# Variants of a minibinder against a Ralstonia DUF3617 protein

The target is a DUF3617 domain-containing protein from Ralstonia.

Target sequence: MKLWWSGMVLAGLAGLAACAQAQALTPGLWEGQVSFSVNGKPVAVPDEQGRSRTSVMHTDCLAAKDTADVRSTFERSFARDMPGCRITRWSHTLGTLKVAVSCDGTHTGGAGTMEASGPLSSTRFDIAGTSHVQHPQFGPMTSGFRYQGRYLGACKS

Starting binder sequence: GRLTREQQRALAEFAFFAALIRQRFFRLFHGKPFSSRRLRRFRILIARAALEDVLEEAGDVDEEEIEENMEEIEEELDEVVEEHERRR

Co-folded model of the target and the binder:
């Protein structure tokens, strides 16, 4: 096992491309598109200018430290801000990312779950997810989101 | 209106959870996090959508009823956010 892993690392570009495709994004300029819903009904997402749209496009320059290991970056965000939440599934097979999160309600305003999936490569992703909360007052409540991204090239100063 | 303070708090908590999960899931997608103003506005939009569903199911969809409940829900949201920030 370890010896064939070492061989794949020495095979260089091919091994790097396969590993990077599983868990890394290319750092640089990205175009993104975001949408959101509550109980299946579209909800406007505000942009930086305060305008709200059911689908918002934007660009961002993503740093190497934030793109090198998608799972690590995601976990750091949770550990600091959502200590009652755990990742219960993380897989990337055949170009598809699948993620699940479970929260016990200690720090999130109620117990809930999130599931998300979709294609993810080093230059493109299209991930859709849902979150679920069961409230004694209202029964199940569901939110939905979709994030699409594509790499555009190097950031310019 | 028809919603109790407890029900208004539940909607605020749902909006907080939904926005937080979304924001944290795609931290990589942003070079910078949402501004506090943008994030608060987003939570308000989520809470309002949830409120409208609840009132619609009760057969009680009235603009004044929505706005009256939303004033209290926004106060509850600010409390939820402050409590969360104190725990971090």
């Amino acid at each position: 096992m370890k010896l064939w892993w070492s061989g794949m690392v020495l095979a260089g570009l091919a091994g790097l491309a396969a590993c990077a495709q599983a868990q890394a994004l290319t750092p640089g300029l990205w175009e993104g598109q975001v949408s959101f819903s509550v109980n299946g009904k579209p909800v406007a997402v505000p942009d930086e200018q305060g305008r709200s749209r059911t689908s918002v496009m934007h660009t961002d320059c993503l740093a190497a430290k934030d793109t090198a290991d998608v799972r690590s970056t995601f976990e750091r965000s949770f550990a600091r801000d959502m200590p009652g939440c755990r990742i219960t599934r993380w897989s990337h097979t055949l170009g598809t990312l699948k993620v699940a999160v479970s929260c016990d309600g200690t720090h999130t305003g109620g117990a809930g779950t999130m599931e998300a999936s979709g294609p993810l490569s080093s230059t493109r992703f299209d991930i859709a997810g849902t979150s679920h909360v069961q409230h004694p007052q209202f029964g199940p409540m569901t939110s939905g989101f979709r994030y699409q991204g594509r790499y555009l090239g190097a950031c310019k100063s | 209106g028809r919603l109790t303070r407890e029900q208004q708090r539940a909607l605020a908590e749902f909006a907080f959870f939904a926005a937080l999960i979304r924001q944290r899931f795609f931290r990589l997608f942003h070079g910078k996090p949402f501004s506090s103003r943008r994030l608060r506005r987003f939570r308000i939009l989520i809470a309002r959508a949830a409120l409208e569903d609840v009132l619609e199911e009760a057969g009680d969809v009235d603009e004044e009823e929505i706005e009256e409940n939303m004033e209290e829900i926004e106060e509850e949201l600010d409390e939820v956010v402050e409590e969360h920030e104190r725990r971090r």

Every structure and every change in binding described here is computed, not measured.

## Contacts spread over the three helices

The first variant, R87V at the end of binder helix 3, is predicted to leave binding about the same. The arginine only grazes target T106 and H107, whereas valine settles against H107. That small contact brings no evident advantage, and the starting design stays.

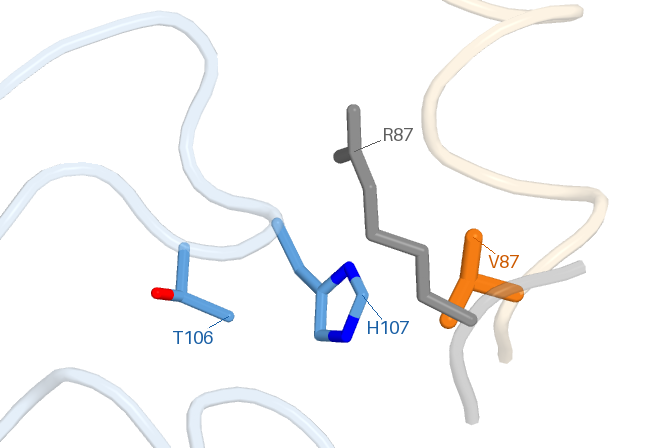
R87V beside target T106 and H107, with the old side chain gray, the new one orange and target residues blue. Here and below, any dashes link polar atoms that lie close in one sampled model; the text counts only contacts that most of the models share.

Together, F42Y and I46L in helix 2 are predicted to impair binding. Tyrosine keeps the phenylalanine's contacts with target F36 and V45 but loses P46, while leucine gives up the isoleucine's hold on target F36 and only brushes V38 and V43. Looser hydrophobic packing is a likely cause, though either mutation could be responsible.

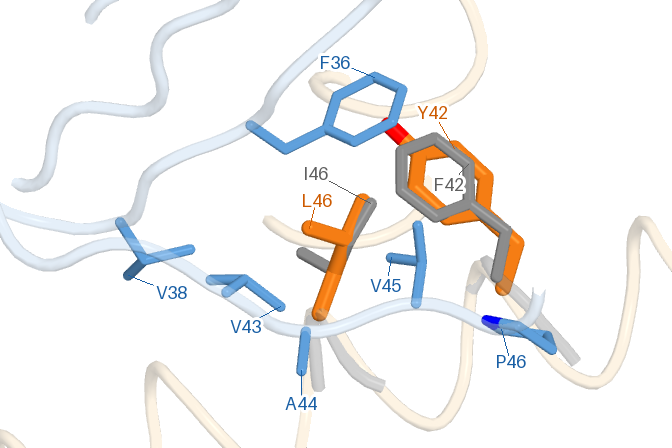
F42Y and I46L with target F36, V38 and V43 through P46.

With L11F in helix 1, predicted binding hardly moves. Leucine and phenylalanine both lie against target F138 and M141, so the larger side chain finds no new partner.

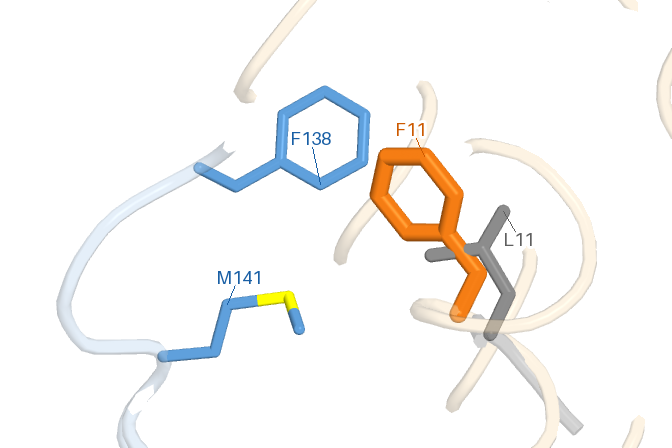
L11F next to target F138 and M141.

Pairing F25Y in helix 1 with A49I in helix 2 is predicted to impair binding. Binder F25 sits among target F74, V99, M114, A116, I127, F145 and Y147; tyrosine retains only F74 and shifts toward F78, M82 and V101. Isoleucine keeps the alanine's contact with target V38 and adds K41. A hydroxyl may be unwelcome in so nonpolar a pocket, but the pair does not separate that from the extra bulk at position 49.

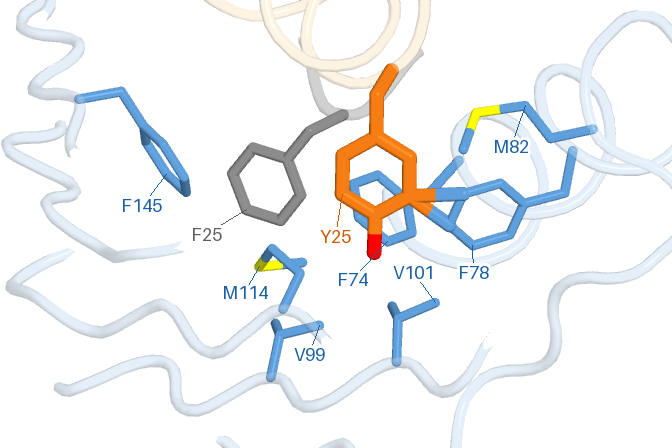
F25Y among target F74, F78, M82, V99, V101, M114 and F145.

R24L, in helix 1, makes no appreciable difference to predicted binding. Leucine forfeits the arginine's salt bridge to target D81, keeps S77 and M82, and adds F78. Binder R27 now pairs with target D81, which may offset the loss. The starting design is still the best so far.

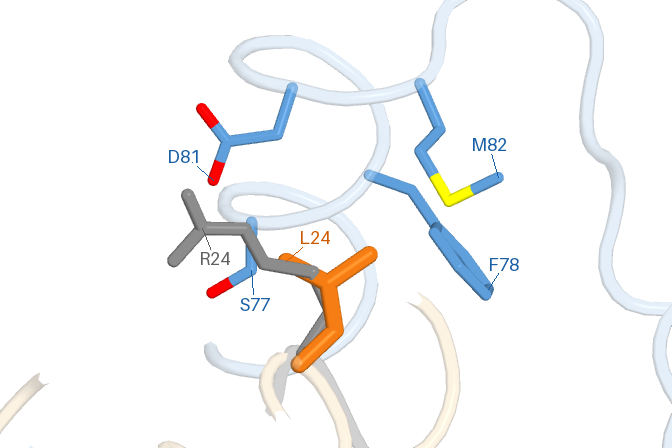
R24L with target S77, F78, D81 and M82.

## Helix 1 around target Y147

The combination of F26Y in helix 1 and E57R in helix 2 is predicted to improve binding. Tyrosine rests on target Y147, as the phenylalanine does, and adds a backbone hydrogen bond with it. At position 57, glutamate has no steady partner and arginine just reaches target F138. The hydrogen bond may help, but neither mutation is tested alone. Both are carried forward.

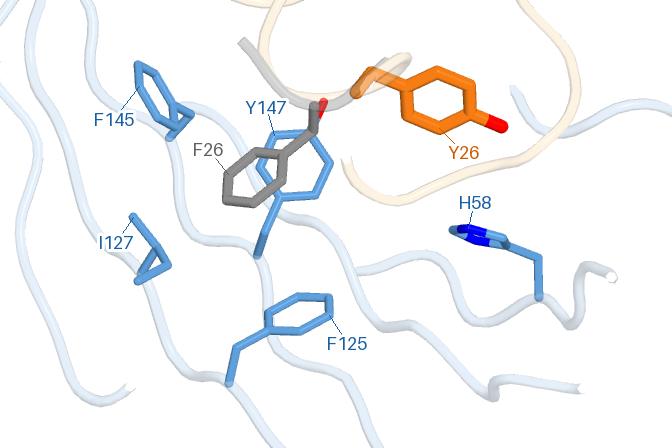
F26Y near target H58, F125, I127, F145 and Y147.

On that background, F29I in helix 1 is predicted to impair binding. The phenylalanine touches target L25, L120, F125 and I127, of which isoleucine reaches only F125. Binder F16 and L20 also lose target T108, and binder R22 loses its packing against target Y147. The branched side chain may fit poorly here and disturb the seating of the helix.

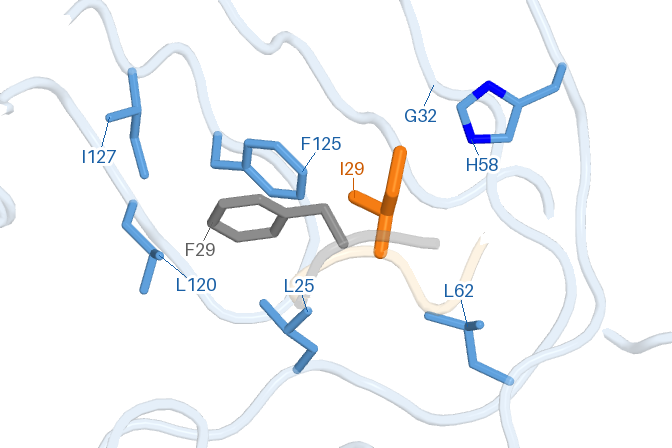
F29I with surrounding target residues, including L25, L120, F125 and I127.

R22F, also in helix 1, is predicted to improve binding. The arginine lies against target F36 and Y147 and hydrogen-bonds to the latter. Phenylalanine keeps both neighbors and the backbone hydrogen bond, trading the side-chain one for packing against target V34 and F145. This aromatic patch probably accommodates a ring more readily than a charge. R22F joins the best design so far.

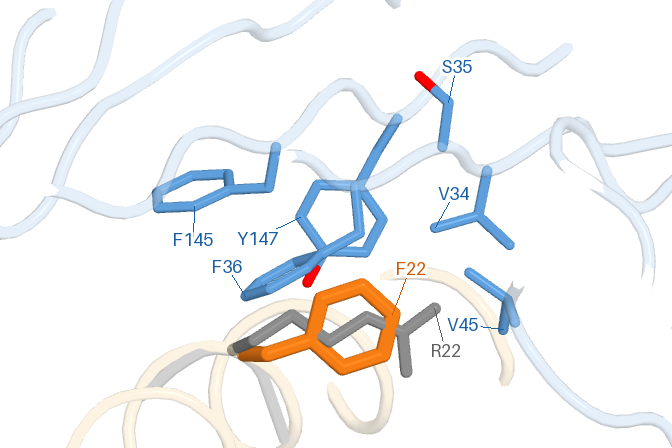
R22F among target V34, S35, F36, V45, F145 and Y147.

When F29G in helix 1 is combined with L45M in helix 2, predicted binding is essentially unchanged. Glycine loses all the ring's packing, against target L25, L120, F125, I127 and Y147, but makes a backbone hydrogen bond with Y147. Methionine extends the leucine's contact with target P46 to A44 and S52. These gains may compensate, or the trouble with F29I may be the isoleucine's shape more than the missing ring. Neither mutation is kept.

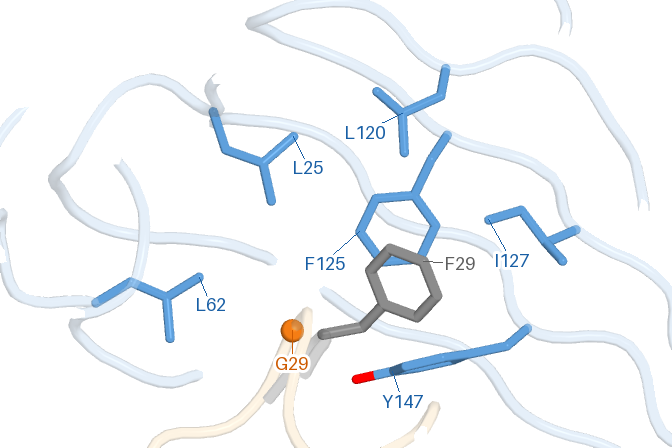
F29G with target L25, L62, L120, F125, I127 and Y147.

The helix 1 mutation F22I is predicted to impair binding. Isoleucine still meets target F36, F145 and Y147, but loses V34 and the backbone hydrogen bond with Y147. Hydrophobicity alone seems insufficient to match the phenylalanine, whose reach and flat shape probably matter.

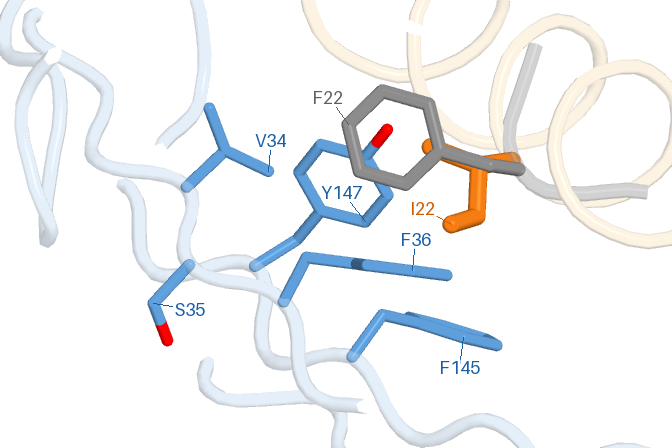
F22I beside target V34, S35, F36, F145 and Y147.

## The target's strands and the binder loop beside them

K32R, in the loop after helix 1, has little predicted effect on binding. Lysine forms a salt bridge with target D60, while arginine finds no lasting contact, which suggests that this charge pair contributes little.

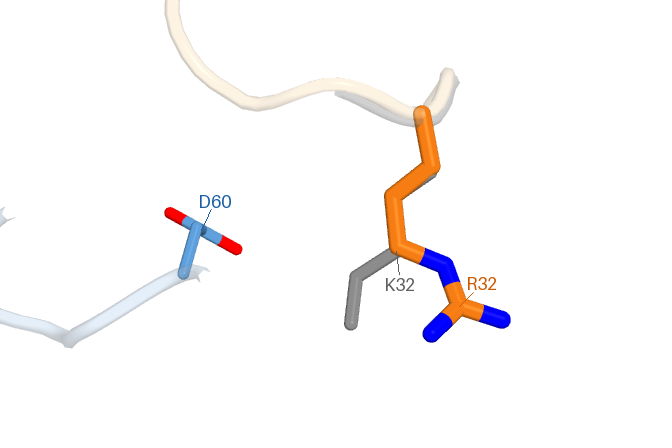
K32R and target D60.

In helix 1, A18L is predicted to impair binding. Alanine sits just within reach of target F36, S131 and S143, and leucine presses against F36 and S143. Meanwhile binder Q7, F14 and F29 lose target Q137, T142 and L120, respectively. Losses spread so far along the helix suggest that the larger side chain props it away from the target.

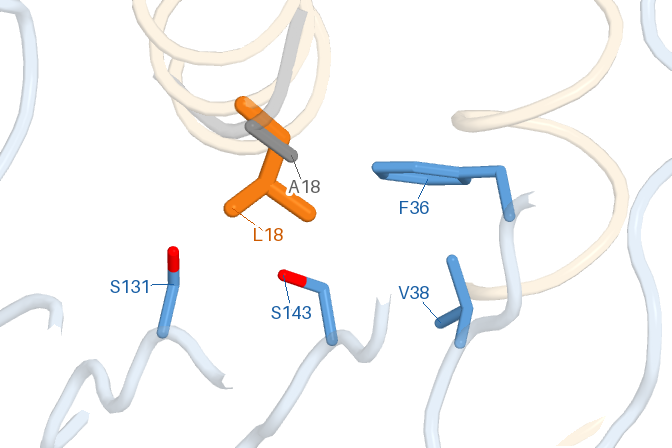
A18L facing target F36, V38, S131 and S143.

Predicted binding holds steady with A49S in helix 2. Serine touches target V38 just as alanine does, and its hydroxyl gains no hydrogen bond to the target. Alanine is retained.

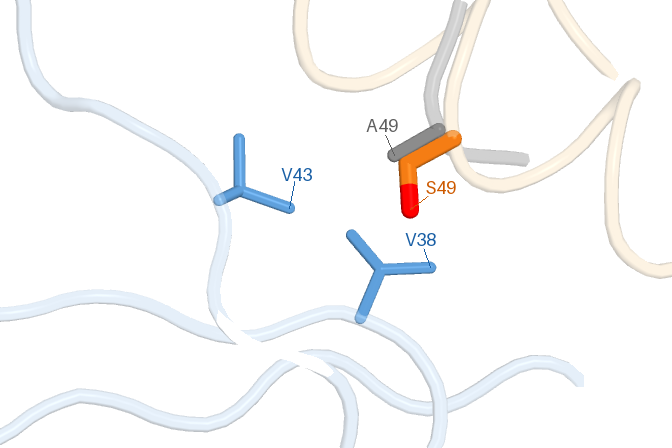
A49S near target V38 and V43.

H30S, at the end of helix 1, is predicted to improve binding. Histidine packs against and hydrogen-bonds to target H58 and D60, whereas serine only skims these, L62 and Y147, so the local contacts do not explain the result. Elsewhere, binder R24 gains target F74, binder K32 forms a salt bridge with target E48, and binder R38 bonds to the backbone of target D47, although binder F22 and F25 lose target Y147. The smaller residue may let the binder settle differently. This variant becomes the best design so far.

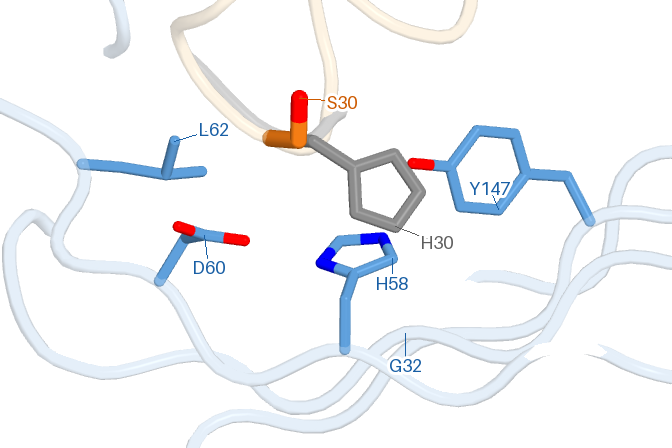
H30S with target G32, H58, D60, L62 and Y147.

## The target's loops and neighboring strands

At the binder's C terminus, R88H is predicted to be neutral for binding. A glancing contact between arginine and target D81 gives way to histidine packing against target P83, while binder F17 loses target T108. The exchange is not kept.

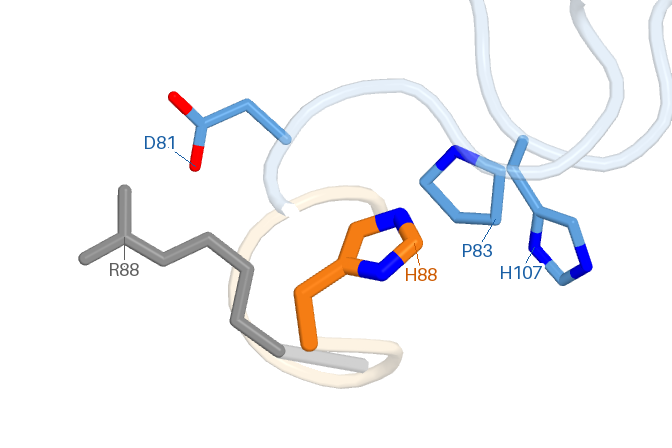
R88H near target D81, P83 and H107.

E13G in helix 1, together with A49S in helix 2, leaves predicted binding much as it is. The glutamate rests on target G109, and glycine scarcely reaches that loop. Serine keeps the alanine's contact with target V38 but not V43. Neither lost contact appears essential.

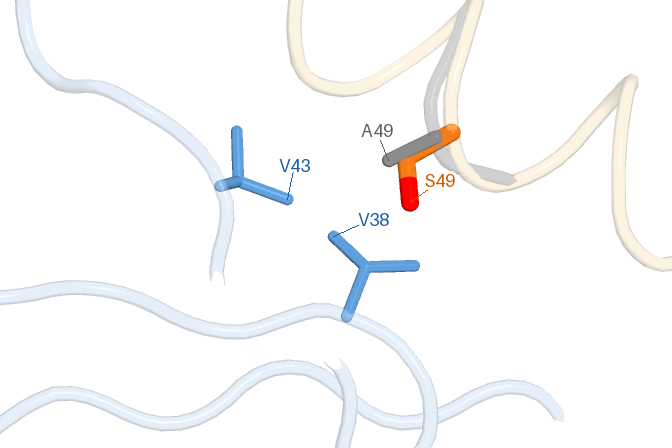
A49S shown with target V38 and V43.

A variant carrying F16V and I21P, both in helix 1, is predicted neither to improve nor to impair binding. Valine loses the phenylalanine's contact with target T108, and proline touches target M114 and F145 where isoleucine touches M82 and M114. Proline usually strains a helix, and the contacts do not show why it is tolerated here. Neither mutation is carried forward.

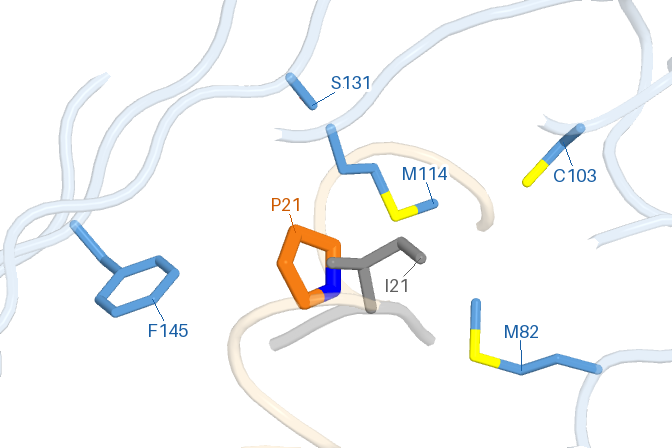
I21P among target M82, C103, M114, S131 and F145.

## The interface as a whole

The best design overall carries R22F, F26Y, H30S and E57R, which together are predicted to improve binding greatly over the start, with a confidently modelled interface.

Final binder sequence: GRLTREQQRALAEFAFFAALIFQRFYRLFSGKPFSSRRLRRFRILIARAALEDVLERAGDVDEEEIEENMEEIEEELDEVVEEHERRR

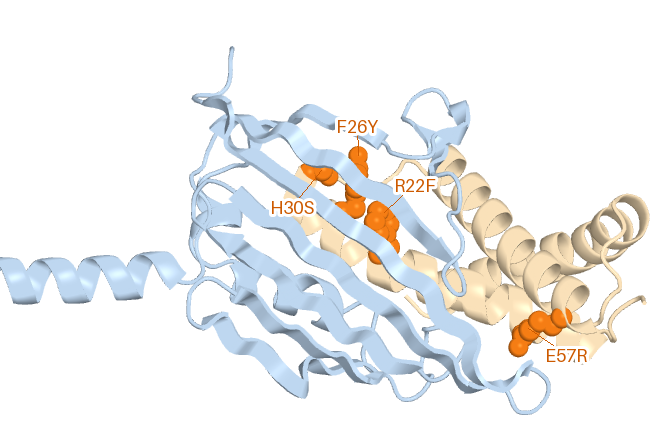
The final complex, with the target pale blue, the binder pale orange and the side chains that differ from the start as orange spheres.

The predictions favor a binder that lays an aromatic face of helix 1 along the target's hydrophobic surface, through F14, F17, F22, F25, Y26 and F29. The clearest case is position 22, where phenylalanine outperforms both arginine and isoleucine beside target V34, F36 and F145. Phenylalanine also beats isoleucine at 29, although glycine is tolerated there alongside L45M. Support for binder F25 and Y26, and for F42 and I46 against target F36, comes from paired mutations and is less certain. Binder F14 and F17, like the polar contacts of binder R38, R41 and D53, are never varied, so their case rests on the modelled structure.

Small side chains are favored at two binder positions: alanine over leucine at 18, and serine over histidine at 30. The substitutions tried singly at 11, 24, 32, 49, 87 and 88 matter little. The predictions argue against bulk at 18, a charged or β-branched residue at 22, isoleucine at 29, and the pairs F25Y with A49I and F42Y with I46L. They appear to reward the fit of the whole helix more than extra contacts at any one position.